Target, large ribosomal subunit protein uL14c: MIQPQTHLNVADNSGARELMCIRIIGASNRRYANIGDIVVAVIKEAIPNNNMTLERSEVIRAVIVRTRKELKRDNGMIIQYDDNAAVIIDQKRNPIGTRIFGAIAEELRDLNFTKIVSLAPDVL

Starting antibody Fv: VH: QVQLVQSGAEVKKPGASVKVSCKAFGYTSTYQNTHWVRQAPGQGLEWVGWINPKNGGTNYAQKFQGRVTMTRDTSISTAYMELSRLRSDDTAVYYCARIGNLNFGLTIWGQGTMVTVSS VL: DIQMTQSPSSVSASVGDRVTIACRASESIKFSLNWYQQRPGKAPQLLIYALDNLQSGVPSRFSGSGSGTDFTLTINSLQPEDFATYYCQQYFSSSWTFGGGTKLEIK

The predicted pose of the binder on its target:
Amino acid sequence: MIQPQTHLNVADNSGARELMCIRIIGASNRRYANIGDIVVAVIKEAIPNNNMTLERSEVIRAVIVRTRKELKRDNGMIIQYDDNAAVIIDQKRNPIGTRIFGAIAEELRDLNFTKIVSLAPDVL
Amino acid sequence: QVQLVQSGAEVKKPGASVKVSCKAFGYTSTYQNTHWVRQAPGQGLEWVGWINPKNGGTNYAQKFQGRVTMTRDTSISTAYMELSRLRSDDTAVYYCARIGNLNFGLTIWGQGTMVTVSS
Amino acid sequence: DIQMTQSPSSVSASVGDRVTIACRASESIKFSLNWYQQRPGKAPQLLIYALDNLQSGVPSRFSGSGSGTDFTLTINSLQPEDFATYYCQQYFSSSWTFGGGTKLEIK
């Protein structure tokens, strides 16, 4: 379950490696973030050689692209990922990296994250 | 609002080195790497590389590897690009620039520094 | 390095015309493309970032489109201030490259 204080892997090459969720955007009645939700997060770990000059303690926005929580689809399939992961975005929902690592959820296409989907090696 | 101000024009002989400075004014604390882009007279833009303003890490275009050195002095908010073993085809305007708000677009440009290499 | 090829190298047009400028990458860069405008004697200015996002202060008559290897800058209803040189630029790889430029001249 992704909620405030949940740690997230970064699934892009932005330079951040780990985030901690601070809050869920638009979560007036929701306690947990799902695939395609945007969170405000703090960077807990970043690599030194990154093009965006991202550092520990910076606050950013990210979209959830994988979750350990089971996802039931309309066709009866159940999808479950090995981690909770996010992709860092700007205010216009553009990814700030140029590569995405690992699989991301097909639902992101229907939620109009087309740039993110285009960078992913696998969409499940 | 960051402004980038570069050092003045330089005239050099072949084989010499040139060091161009780029001083940042305004609020710069978490902003992006300083990029260097050059433009020979009547020609297009050519990316030289970048330097990280905090840790001094660099990334150079292959063409300039071994001849370019980028440094910075954080105490005066200044980045430097030094190009050695100058040739006449290094004659160009050298720009410093920074990317903007969480994107890779170069939004902030210095005024440019003309470097002329001639006998 | 990823080569960026612009065409045409120059174009003549009149105020009010619609102009398109093409940019082709030697390999897929997905959407990782910026467009710059450079007026004579001035530093370049960012027009469009990440394929199709207008930079703040850029008029809506400018637009970017394309994907993969083929990209287009479009200027609708050309204005006198639009006569300049335009560059595409990829940031997909760690080694950035610019297109050769397209000079837009008054007819």

The site has two parts. VH faces the target's asparagine-rich loop from Asn49 to Glu55. VL faces the target's loop residues around Asn94 and Thr98 and the helical residues Lys115, Ser118 and Leu119. Antibody residues are marked VH or VL, and numbering is sequential along each chain. All structures and binding outcomes here are computer predictions, not measurements.

## Candidate 1: VH Y31R

VH Y31R, in CDR-H1, is predicted to bind far more tightly than the starting design. The tyrosine only grazes target Thr53. Arginine hydrogen-bonds to that residue through its own backbone, lies against target Glu55 and forms a salt bridge with target Glu58. A long cation probably suits this acidic patch well enough to outweigh the loss of the hydrogen bonds from VH Asn33 to target Thr53. This becomes the parent sequence, on which the next candidate is built.

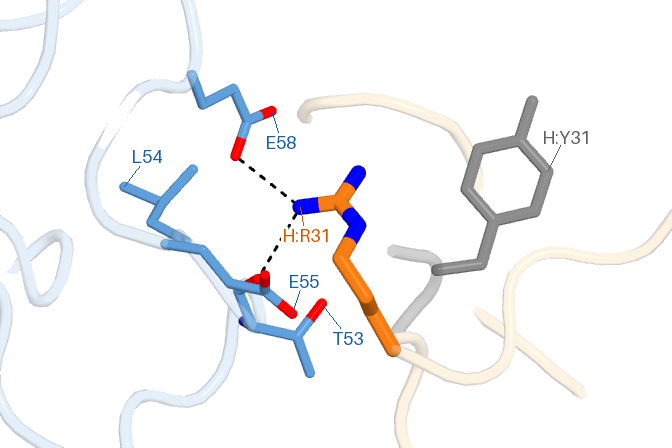
VH Y31R near target Thr53, Leu54, Glu55 and Glu58, with the old binder laid onto the new pose, the old side chain gray, the new one orange and target residues blue. The close-ups each come from a single predicted structure, whose polar contacts are dashed; the description keeps to bonds found in a majority of the models.

## Candidate 2: VH R31H and VL F31W

Together, VH R31H and VL F31W are expected to hurt. Histidine gives up the salt bridge to target Glu58 and only brushes Thr53. In CDR-L1, tryptophan keeps the phenylalanine's contacts with target Pro95, Lys115 and Leu119, adding hydrogen bonds to Ser118 and the Lys115 backbone. The lost salt bridge is a plausible cause, but neither replacement is tested alone.

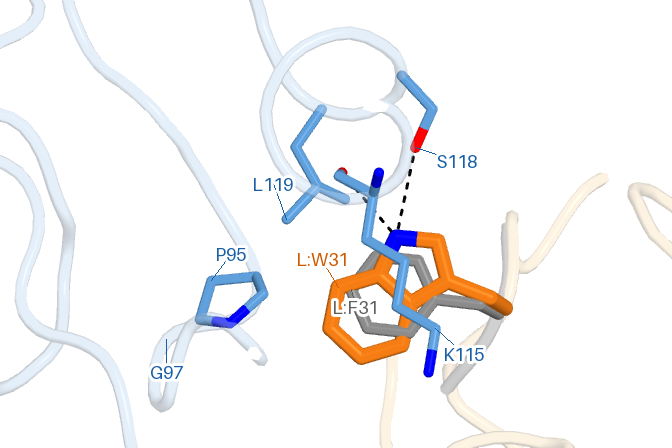
VL F31W among target Pro95, Gly97, Lys115, Ser118 and Leu119.

## Candidate 3: VL N53T

VL N53T, in CDR-L2, is predicted to be beneficial. Threonine retains the asparagine's hydrogen bond to target Asn94 and also rests against target Lys92, although VL Leu54 loses a backbone hydrogen bond to that lysine. Its methyl group may add packing while its hydroxyl preserves the polar role. The replacement joins the parent sequence.

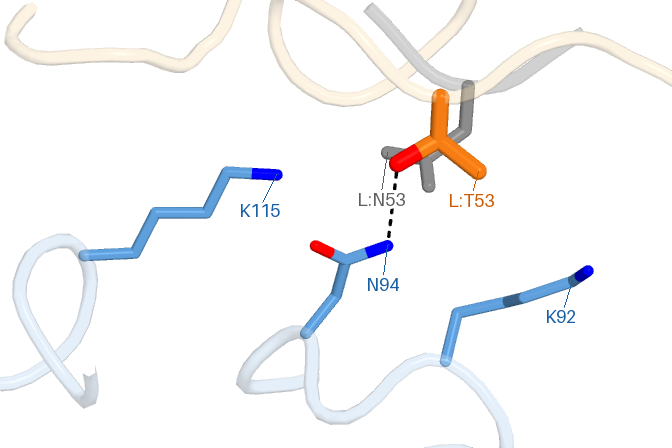
VL N53T beside target Lys92, Asn94 and Lys115.

## Candidate 4: VL K30E and D52F

With VL K30E and D52F, the Fv is a far poorer predicted binder. In the parent sequence, VL Lys30 leans on target Leu119 and VL Asp52 forms a salt bridge with target Lys115. The candidate cannot be placed reliably, so its contacts are unknown. Removing that charge pair may contribute.

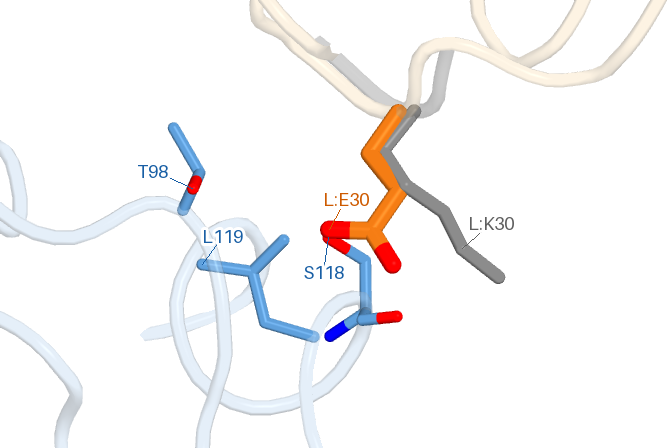
VL K30E, laid onto the earlier design's pose, near target Thr98, Ser118 and Leu119.

## Candidate 5: VL Y49E

The framework replacement VL Y49E is predicted to be strongly deleterious. The tyrosine makes only light contact with target Asp90, Lys92 and Asn94, and no dependable arrangement emerges for glutamate. Losing the ring could matter, as could adding negative charge near target Asp90.

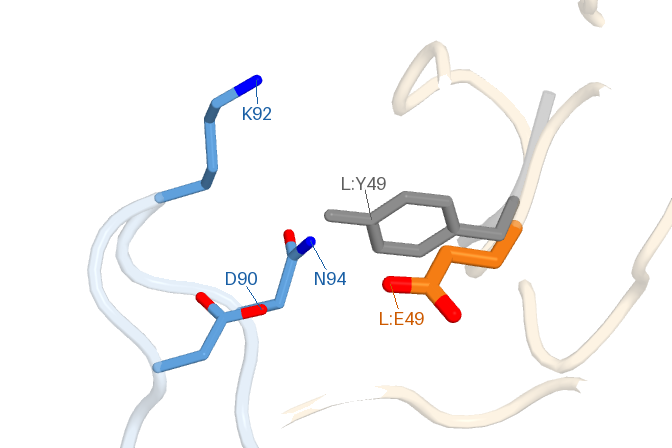
VL Y49E with target Asp90, Lys92 and Asn94.

## Candidate 6: VL F92E

VL F92E, in CDR-L3, is predicted to bind more weakly. Phenylalanine skims target Thr98, Arg99 and Leu119, whereas glutamate finds no lasting partner despite the nearby arginine. VH Trp50 also loses its packing against target Asn51. This edge of the site may prefer a nonpolar side chain.

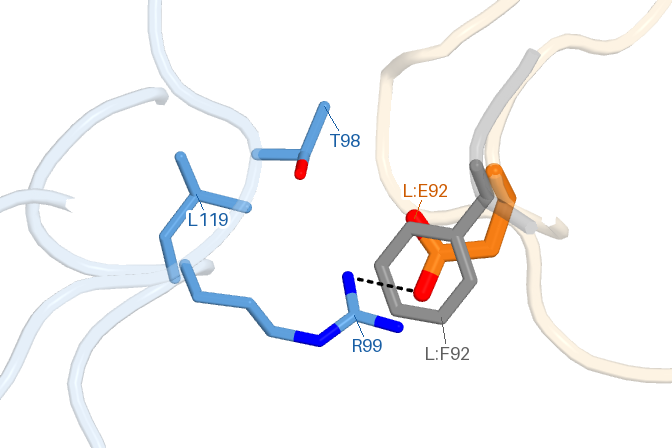
VL F92E near target Thr98, Arg99 and Leu119.

## Candidate 7: VH N52K

In CDR-H2, VH N52K is expected to hurt. Asparagine hydrogen-bonds to target Thr53; lysine instead lies along target Asn49 and Asn50 and bonds to the Asn50 backbone. The new contacts apparently do not compensate, which suggests that a short amide fits this loop better.

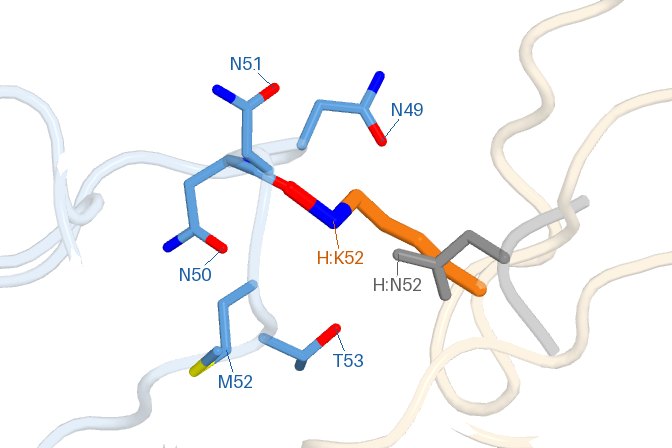
VH N52K against the target loop from Asn49 to Thr53.

## Candidate 8: VL Y91F

VL Y91F, which removes a hydroxyl from CDR-L3, gives a poorer predicted binder. Both rings sit against target Thr98, and VH Lys54 and VL Lys30 even gain interactions. The hydroxyl seems to matter, but the contacts do not show why.

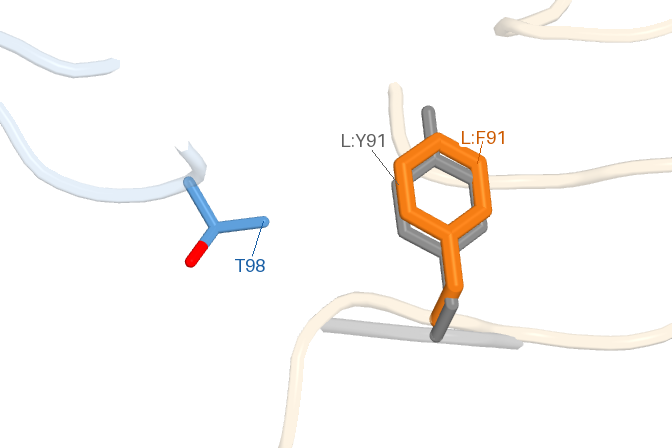
VL Y91F next to target Thr98.

## Candidate 9: VL Y49I and D52G

The combination of VL Y49I and D52G is predicted to be deleterious. Isoleucine keeps faint contact with target Asp90 and Asn94 but no longer reaches Lys92, while glycine forfeits the salt bridge to target Lys115. Either loss, or both, could be responsible.

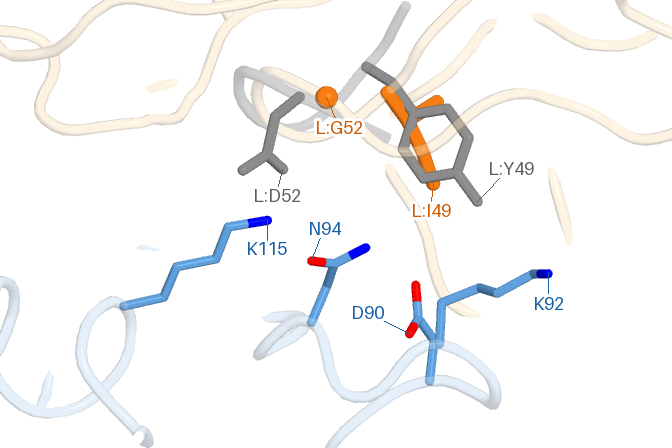
VL Y49I and D52G with target Asp90, Lys92, Asn94 and Lys115.

## Candidate 10: VH F104L

VH F104L, in CDR-H3, is predicted to be neutral. Phenylalanine covers target Asn51 and Met52, and leucine only Met52. Hydrophobic contact with the methionine may be what counts here. The parent sequence keeps phenylalanine.

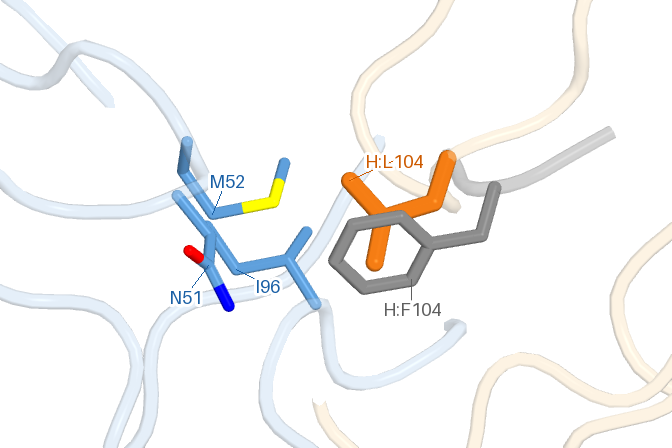
VH F104L among target Asn51, Met52 and Ile96.

## Candidate 11: VH W50T and VL A50E

Pairing VH W50T with VL A50E is expected to hurt badly. The broad tryptophan ring lies against target Asn50 and Asn51, which threonine scarcely reaches. Glutamate preserves alanine's contact with target Asn94 and its backbone hydrogen bond to Lys115, but VL Thr53 no longer packs against target Lys92. The missing ring is a likely cost, though the two effects cannot be separated.

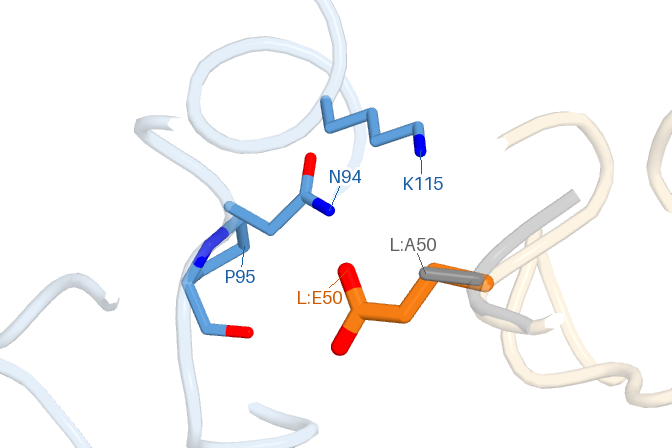
VL A50E beside target Asn94, Pro95 and Lys115.

## Candidate 12: VL F31I and F92I

VL F31I with F92I yields a better predicted binder. VL Ile31 stays against target Lys115 and Leu119 but leaves Pro95, and VL Ile92 retains only a light touch on target Thr98. Elsewhere, VL Thr53 gains a hydrogen bond to target Lys115, and VH Lys54 gains packing against target Glu55. Smaller hydrophobic groups may let neighbouring residues settle closer. Neither replacement can be credited alone, and both enter the parent sequence.

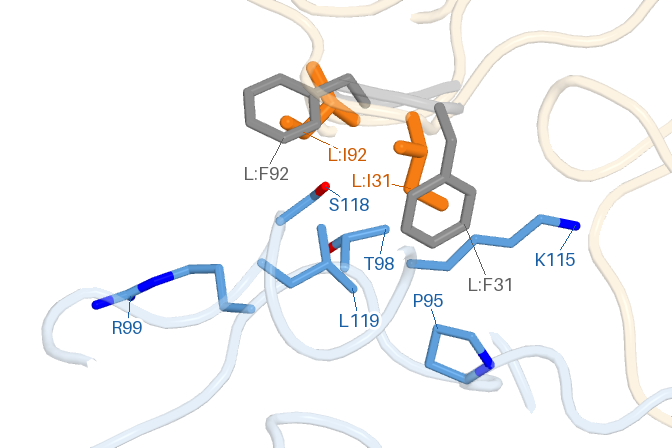
VL F31I and F92I with target Pro95, Thr98, Arg99, Lys115, Ser118 and Leu119.

## Candidate 13: VH N52Y

VH N52Y is predicted to bind more weakly. In the current parent sequence, asparagine hydrogen-bonds to target Thr53 and the Asn50 backbone. Tyrosine merely rests on Thr53, and VH Asn33 also loses its bond to the target Asn50 backbone. As with lysine, a larger side chain appears to disturb a close polar fit.

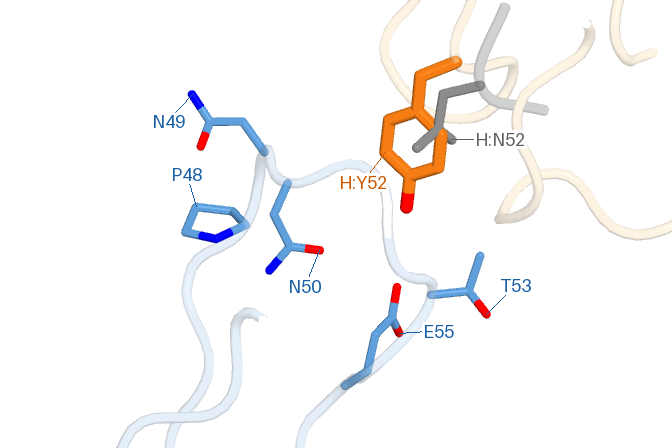
VH N52Y near target Pro48, Asn49, Asn50, Thr53 and Glu55.

## Candidate 14: VL Y49G

VL Y49G is predicted to be severely deleterious. Glycine loses the light contacts with target Asp90, Lys92 and Asn94, and VH Arg31, Trp50 and Asn52 each lose an interaction across the site. Every candidate lacking this tyrosine fares worse, so its ring may support the overall binding geometry.

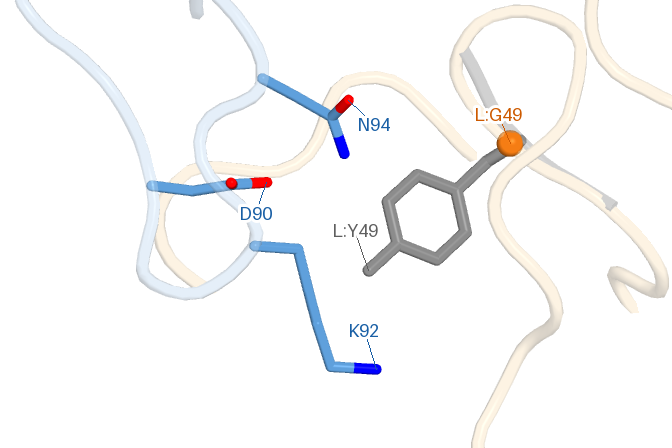
VL Y49G facing target Asp90, Lys92 and Asn94.

## What the predictions favor

Candidate 12 is the best overall and is predicted to bind far more tightly than the starting design. It carries VH Y31R and VL F31I, N53T and F92I.

Its sequence: VH: QVQLVQSGAEVKKPGASVKVSCKAFGYTSTRQNTHWVRQAPGQGLEWVGWINPKNGGTNYAQKFQGRVTMTRDTSISTAYMELSRLRSDDTAVYYCARIGNLNFGLTIWGQGTMVTVSS VL: DIQMTQSPSSVSASVGDRVTIACRASESIKISLNWYQQRPGKAPQLLIYALDTLQSGVPSRFSGSGSGTDFTLTINSLQPEDFATYYCQQYISSSWTFGGGTKLEIK

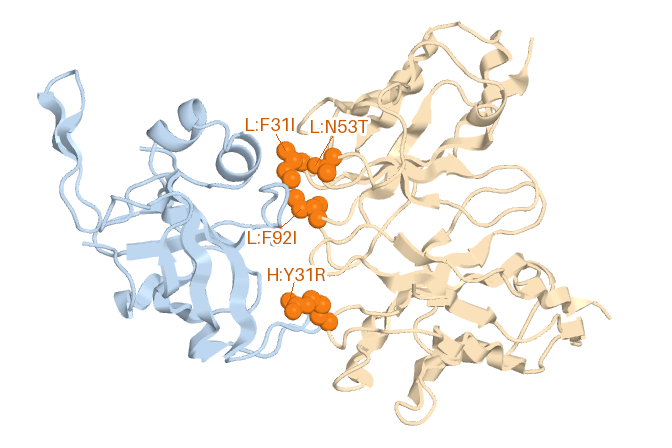
The whole final complex, with the target pale blue, the binder pale orange and side chains that differ from the start as orange spheres.

On VH, the predictions favor arginine at 31 to reach target Glu58, and a compact hydrogen-bonding asparagine at 52 for the target loop. At VH 104, either phenylalanine or leucine serves against target Met52. Tryptophan at VH 50 looks worth keeping, though it is replaced only as part of a pair.

On VL, they favor tyrosines at 49 and 91 and threonine at 53, beside target Lys92 and Asn94. Paired replacements also support isoleucines at VL 31 and 92 and an aspartate at VL 52 opposite target Lys115.

The changes to avoid are larger side chains at VH 52, glutamate at VL 49 or 92, and loss of the VL Tyr49 ring or the VL Tyr91 hydroxyl. Even a residue with little direct contact can matter greatly to predicted binding.